Editing a minibinder against 4a-hydroxytetrahydrobiopterin dehydratase

The target is 4a-hydroxytetrahydrobiopterin dehydratase from seed plants.

Target sequence: MADLTSKKCVPCDSKDIRPMSEQSANELLAQVQGWNLLSEGGVMKLHRSCKVKSFTKGLEFFQLVADVAEAEGHHPDLHLVGWNNVKIDIWTHSVGGLTENDFILAAKINSLHVEHLLRRKAVA

Starting binder: GYSISIRFRWRYDRRRRRYTPRLSVYRYRDDDDRRRPSRVYSRYEGNYYVHTFRGDRGRLYTLRFRRS

Predicted starting complex, target first:
Amino acid sequence: MADLTSKKCVPCDSKDIRPMSEQSANELLAQVQGWNLLSEGGVMKLHRSCKVKSFTKGLEFFQLVADVAEAEGHHPDLHLVGWNNVKIDIWTHSVGGLTENDFILAAKINSLHVEHLLRRKAVA
Amino acid sequence: GYSISIRFRWRYDRRRRRYTPRLSVYRYRDDDDRRRPSRVYSRYEGNYYVHTFRGDRGRLYTLRFRRS
Repeated sequence: MADLTSKKCVPCDSKDIRPMSEQSANELLAQVQGWNLLSEGGVMKLHRSCKVKSFTKGLEFFQLVADVAEAEGHHPDLHLVGWNNVKIDIWTHSVGGLTENDFILAAKINSLHVEHLLRRKAVA
Repeated sequence: GYSISIRFRWRYDRRRRRYTPRLSVYRYRDDDDRRRPSRVYSRYEGNYYVHTFRGDRGRLYTLRFRRS
């Protein structure tokens, strides 16, 4: 299994970046638990949603995600809606779709120690 | 009461030749689907992009994004 967290995103001006096929994207999706493929306006994106414990903890979560994104030079869209609903969308704007960079970023976001910020799911 | 929606997007800034974060903040009432933009004060401090906005009840919130 390739460890996505050990990789580095390719700068946005790389001339070899191309969008993935849906098949390739689905194969990588298995390595980033909690993310889903979403098609929006003809653009395939990685999407994750979760609930935070409070508005302030949502802002803390965003700061941690933003730090990862800046370090990688690859950036998501972050939404905090209704004070506690966090939505994260990742795609590569220059190609209008998904690249390996998007999955690298998703994996690094998954590695953040954020259990204390997130609301746990109710036990079924 | 009302709720707040916050959106971060990074957009390529041709003048600065780098991606810069754009923060949008909206307020809306619980009984009203229309959202109203809230002013965001954005500035550069050292190696950070800094955004300040007012939240519910006028409280100031500040977010800092490290510049790579």

Every structure and binding outcome here is a computer prediction, not a measurement.

The first design makes R9S and S68G in the starting binder, our initial template. R9 grazes target D77, and the backbone of the terminal S68 hydrogen-bonds to target E70. With both installed, the binder is predicted to be equivalent, so the template stays. G68 keeps the bond, which needs no side chain.

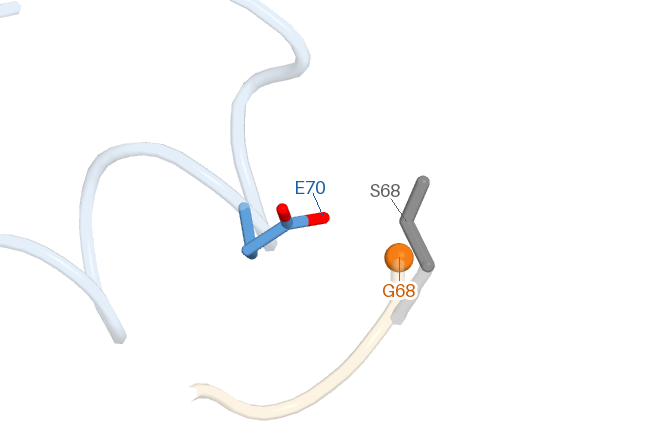
S68G beside target E70, with the old side chain gray, the new one orange and target residues blue. These views use one predicted model apiece and draw its polar contacts as dashes; a bond that most other predictions lack is treated as absent in the text.

Next come I6W, R9K and L63Y. I6, on the binder's first strand, rests against target F55, F62 and L80, while L63, on the fifth, meets target L59 and Q63. Predicted recognition is poorer than the template's. No reliable bound arrangement emerges, perhaps because the larger rings crowd this hydrophobic surface.

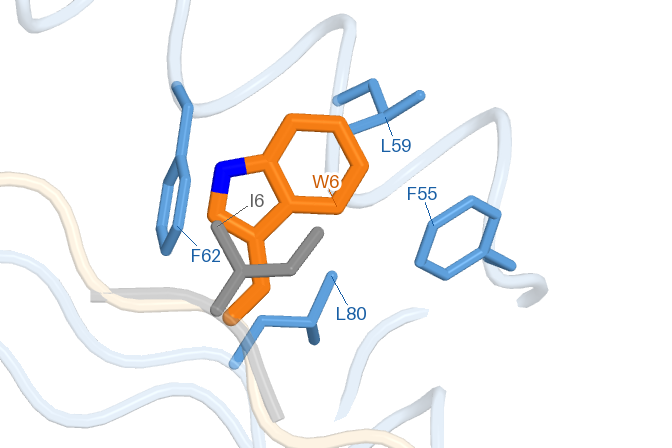
I6W with target F55, L59, F62 and L80.

Y19F and F53I change a second-strand tyrosine with no steady contact and a fourth-strand ring lying on target F55 and L59. In their presence, modelled binding appears unaffected. F19 reaches target H75, while I53 only brushes target F55 and binder S68 loses its bond to target E70. Gains and losses may cancel.

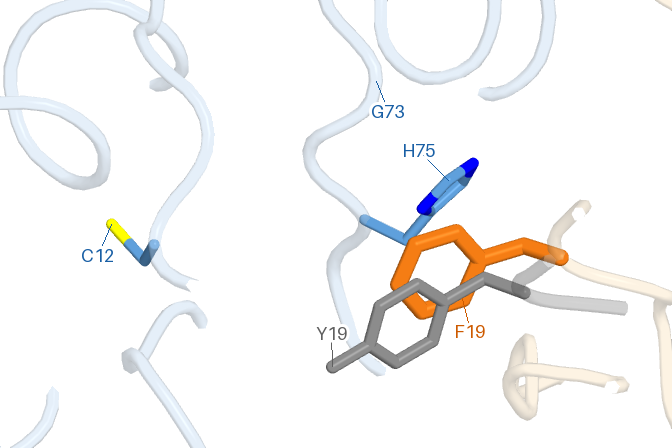
Y19F near target C12, G73 and H75.

R64P and F65D alter the fifth strand, where the R64 backbone bonds to target Q63 and F65 covers target A66. This binder is predicted to underperform the template and cannot be placed with confidence. Proline may distort the strand, and aspartate is probably a poor partner for alanine's methyl group.

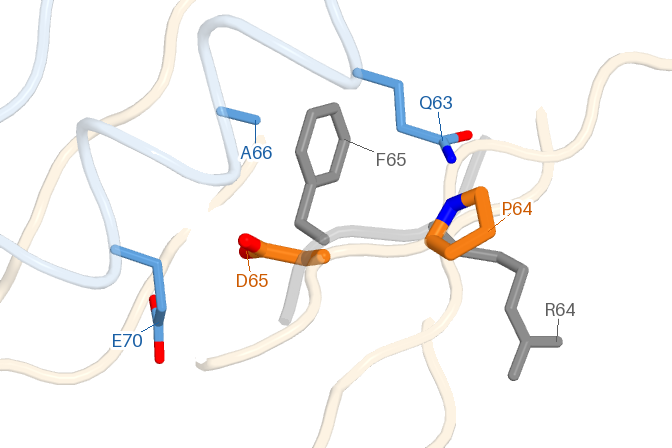
F65D and R64P with target Q63, A66 and E70.

R7T and R9K replace first-strand arginines that lean on target H79 and skim target D77, respectively. Predicted affinity is essentially unchanged. T7 adds a hydrogen bond to target H79 and K9 settles against target D77, so extra contacts do not guarantee a gain.

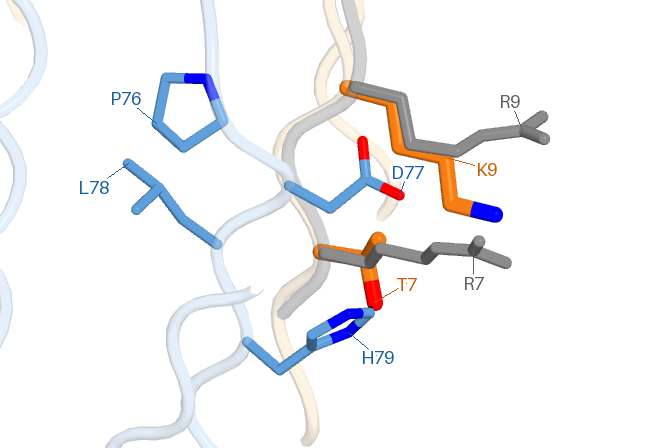
R7T and R9K along target P76, D77, L78 and H79.

Another design combines R9K with F53V and F65P, removing the rings that touch target F55, L59 and A66. It is expected to be a far weaker binder than the template, and its placement is uncertain. Since R9K and a smaller residue at binder position 53 are tolerated in other designs, suspicion falls on F65P, which both removes a ring and suits a strand poorly.

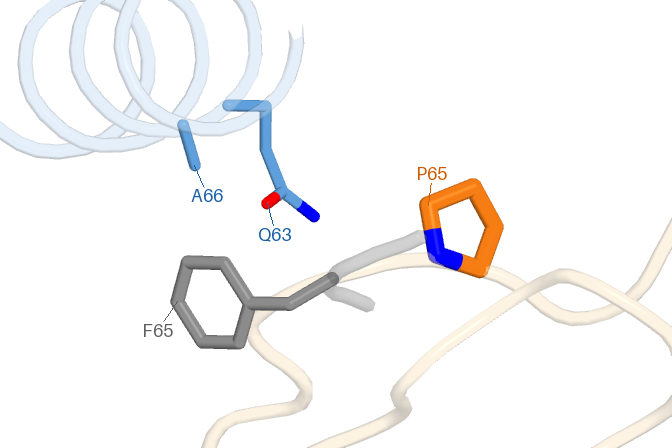
F65P laid onto the template's pose, with target Q63 and A66.

I6E comes paired with R66N. Besides its hydrophobic contacts, I6 bonds backbone to backbone with target L80, while R66 only skirts target D67 and E70. With these installed, the binder is predicted to be far inferior. It has no dependable pose, plausibly because burying glutamate's charge among nonpolar side chains is costly.

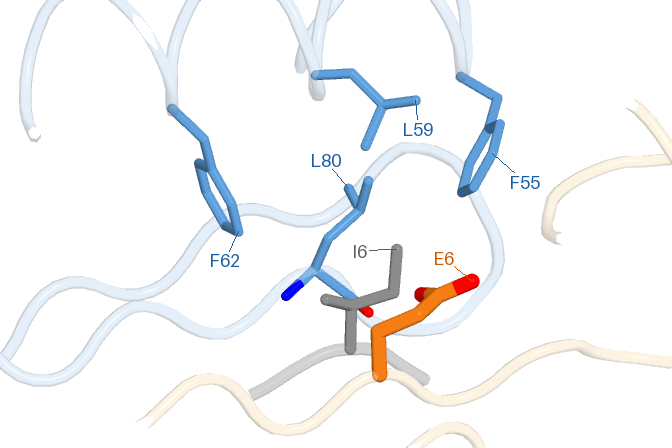
I6E laid onto the template's pose, with target F55, L59, F62 and L80.

S3T and F8I both sit on the first strand. S3 just reaches target G82, and F8 presses on target F62 and L78. Predicted recognition is greatly improved, and this design becomes the template. T3 now sits against target G82, while I8 keeps the ring's partners and the backbone bond to target L78. Both new residues are beta-branched and may steady the strand, though their contributions cannot be separated.

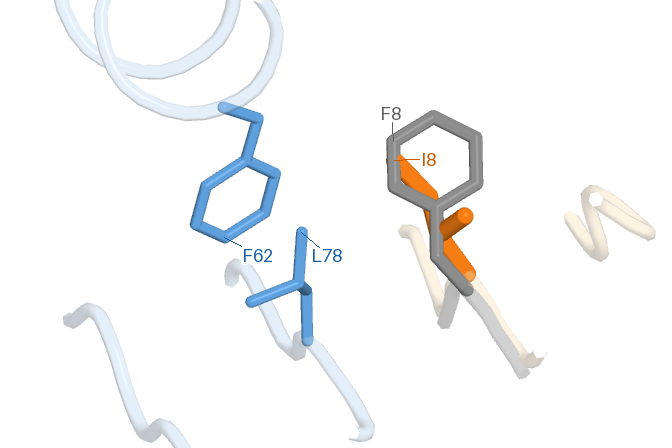
F8I against target F62 and L78.

I8L and W10S follow. I8 touches target F62 and L78, and W10, further along the strand, spans target A66, H75, P76 and L78. Modelled binding appears sharply diminished, with no trustworthy pose. Serine cannot cover the surface that tryptophan does, making it a likelier cause than the conservative leucine.

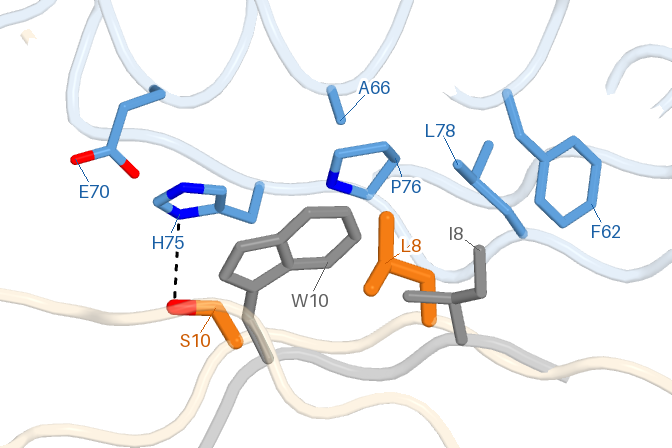
W10S and I8L with target F62, A66, H75, P76 and L78.

The next edits are R7E, Y19A and F65A. In this template, R7 forms a salt bridge with target D77 and a hydrogen bond with target H79, Y19 grazes target H75, and F65 covers target A66. The variant is predicted to fall far short of the template, and its contacts are unresolved. Repulsion from target D77 and the loss of aromatic surface could both contribute.

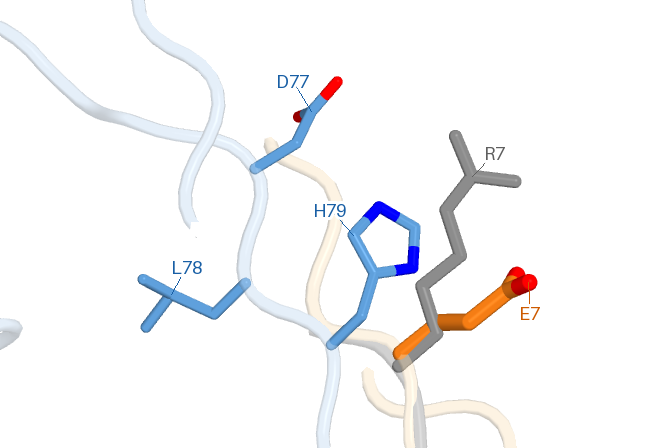
R7E beside target D77, L78 and H79.

I4Y, I6L and I8L rework the first strand's hydrophobic face, where I4 meets target F55, I6 meets target F62 and L80, and I8 meets target F62 and L78. Predicted affinity improves, and all three edits enter the template. Those contacts persist, and L6 also reaches target F55. Elsewhere, binder Y61 and F65 gain contacts while R9, W10 and F53 lose some, suggesting a subtle repacking. The tolerance of L8 here also points to W10S as the earlier problem.

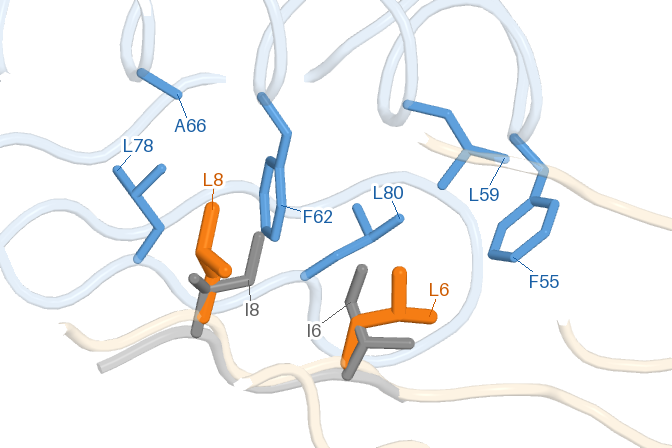
I6L and I8L among target F55, L59, F62, L78 and L80.

S5D and R7Y change the same strand's other face. S5 bonds to the backbone of target G82, and R7 pairs with target D77 while resting on target H79. Carrying both edits, the binder is predicted to be stronger, and it becomes the template. D5 keeps the bond, Y7 lies on target H79, and both touch target V81. That added coverage may outweigh the lost salt bridge and the contacts binder L6 gives up with target F62 and L80.

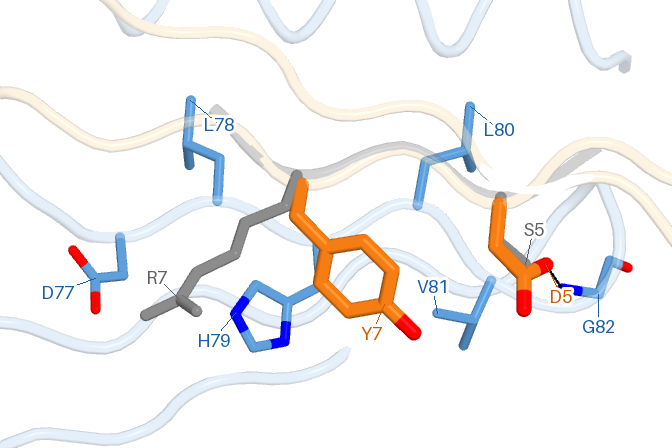
R7Y and S5D with target D77, H79, V81 and G82.

T3Q and W10T replace a threonine on target G82 and the tryptophan on target A66, H75 and P76. With them installed, the binder is expected to be far inferior. Q3 moves to target W83, T10 shifts to target D77 and H93, and binder L8, F65 and S68 all lose contacts. As with serine, a small residue at position 10 seems unable to anchor this end of the strand.

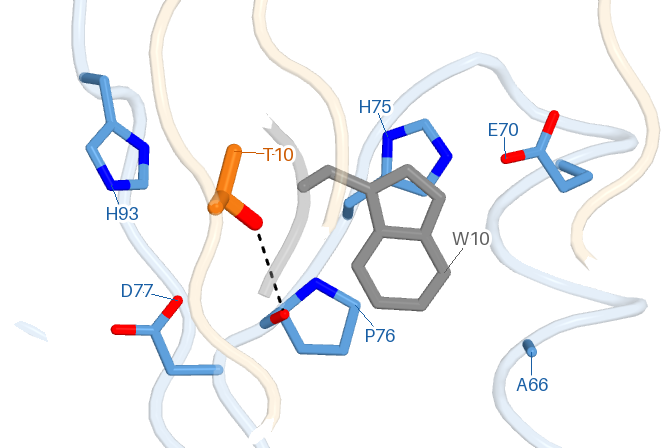
W10T with target A66, H75, P76, D77 and H93.

D5Y and L6V come next. D5 touches target V81 and bonds to target G82, while the L6 side chain meets target F55. Predicted recognition about equals the template's, so neither edit is kept. Y5 trades the bond to target G82 for one to target H79, and V6 touches target F55, L59 and F62. The hydrophobic patch apparently accepts several aliphatic shapes.

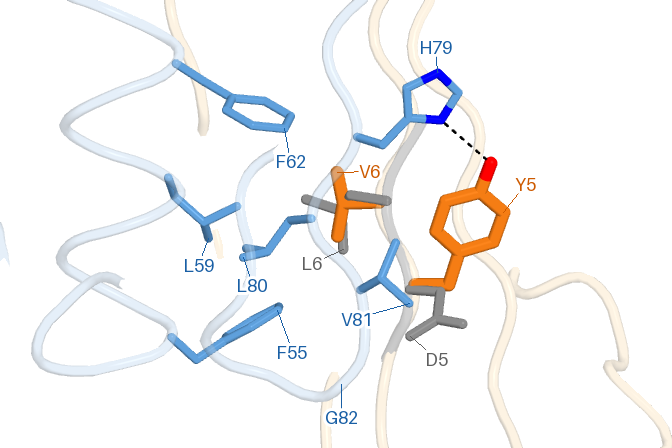
L6V and D5Y with target F55, L59, F62, H79 and V81.

F53Y and R64P alter the ring on target F55 and the residue whose backbone bonds to target Q63. In their presence, computed binding appears diminished. P64 keeps that bond, but Y53 hardly reaches target F55, and binder Y4 loses it altogether. Looser packing there may be responsible, whether it stems from the hydroxyl or the proline.

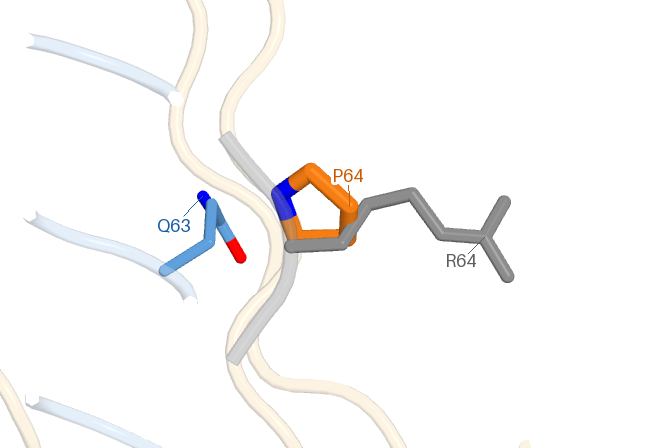
R64P beside target Q63.

G55D and T62A change a fourth-strand glycine with no steady contact and a fifth-strand threonine that brushes target Q63. This binder is predicted to underperform the template. Neither new residue holds a target contact, so their own contacts explain little. The effect may be indirect: binder S68 loses its bonds to target E70, although binder W10 gains one.

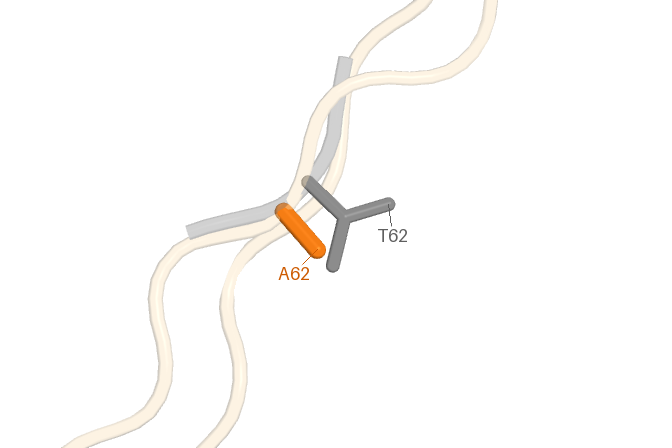
T62A, with no target residue close enough to draw.

D5W, W10H and Y28H arrive together. D5 engages target V81 and G82, W10 covers target A66, H75 and P76, and second-strand Y28 grazes target G82. Predicted affinity is greatly reduced. W5 lacks the bond to target G82, H28 makes no steady contact, and H10 retains only target H75. Histidine's smaller ring fits the pattern at position 10, though the other edits may share the blame.

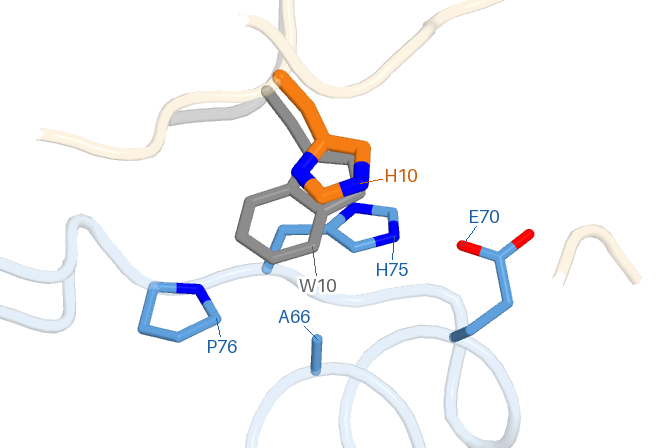
W10H with target A66, E70, H75 and P76.

L6I and Y7R restore two starting residues, where L6 touches target F55 and Y7 touches target H79 and V81. The variant is predicted to bind about as well as the template, which stays. I6 picks up target F62 and L80, while R7 bonds to target H79 but leaves target V81. These shifts may offset each other.

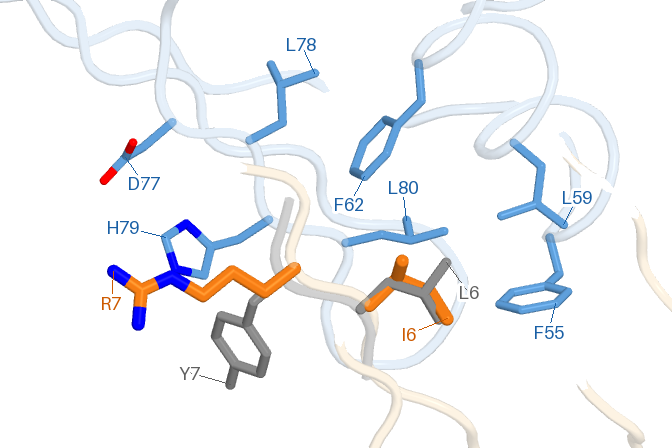
L6I and Y7R with target F55, F62, D77, H79 and L80.

R59H and S68K replace a fifth-strand arginine that skims target T56 and the terminal serine, now bonded to target E70 through both backbone and side chain. With these installed, the binder is predicted to be equivalent, and the template stays. H59 has no steady contact. K68 keeps the backbone bond and reaches target A71, but the like charge of nearby target K8 may cancel any benefit.

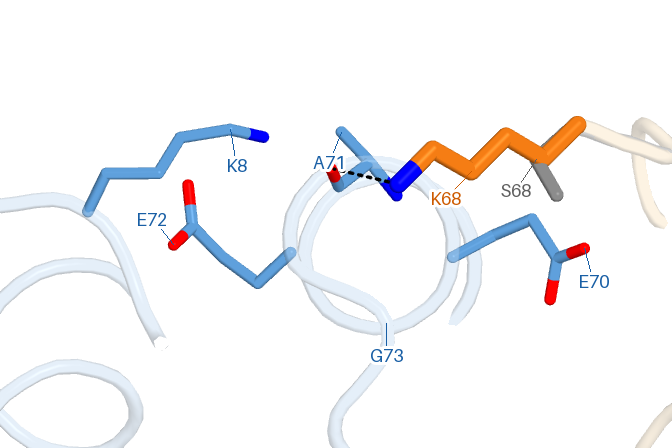
S68K near target K8, E70 and A71.

The best design overall carries S3T, I4Y, S5D, I6L, R7Y and F8L, the last by way of isoleucine. All lie on the first strand. It is predicted to bind far better than the starting binder, with a confidently modelled interface.

Final binder: GYTYDLYLRWRYDRRRRRYTPRLSVYRYRDDDDRRRPSRVYSRYEGNYYVHTFRGDRGRLYTLRFRRS

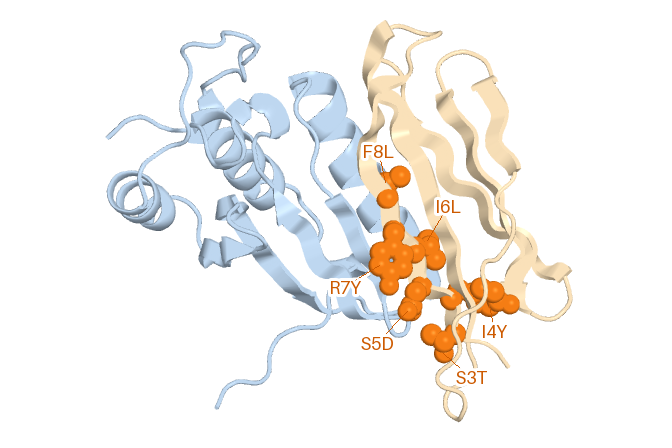
The whole final complex, with the target pale blue, the binder pale orange and side chains that differ from the start as orange spheres.

For this target, the predictions favor a binder strand that pairs with the target's own, through backbone bonds from binder positions 6 and 8 to target L80 and L78. Those two positions suit medium aliphatic side chains, which join binder Y4 over target F55, F62 and L78. On the strand's other face, T3, D5 and Y7 cover target H79, V81 and G82, with some freedom at positions 5 and 7. Tryptophan is favored at position 10, since every design replacing it fares far worse, though always alongside other edits.

The rest of the modelled grip comes from hydrophobic binder residues F53, Y61, L63 and F65 along the target's helix, plus hydrogen bonds from binder positions 64 and 68 to target Q63 and E70. With the caveat that no edit is tested alone, the predictions favor avoiding a bulky ring or negative charge at binder position 6, a negative charge at 7, a smaller side chain at 10, loss of the ring at 65, and proline in the fifth strand.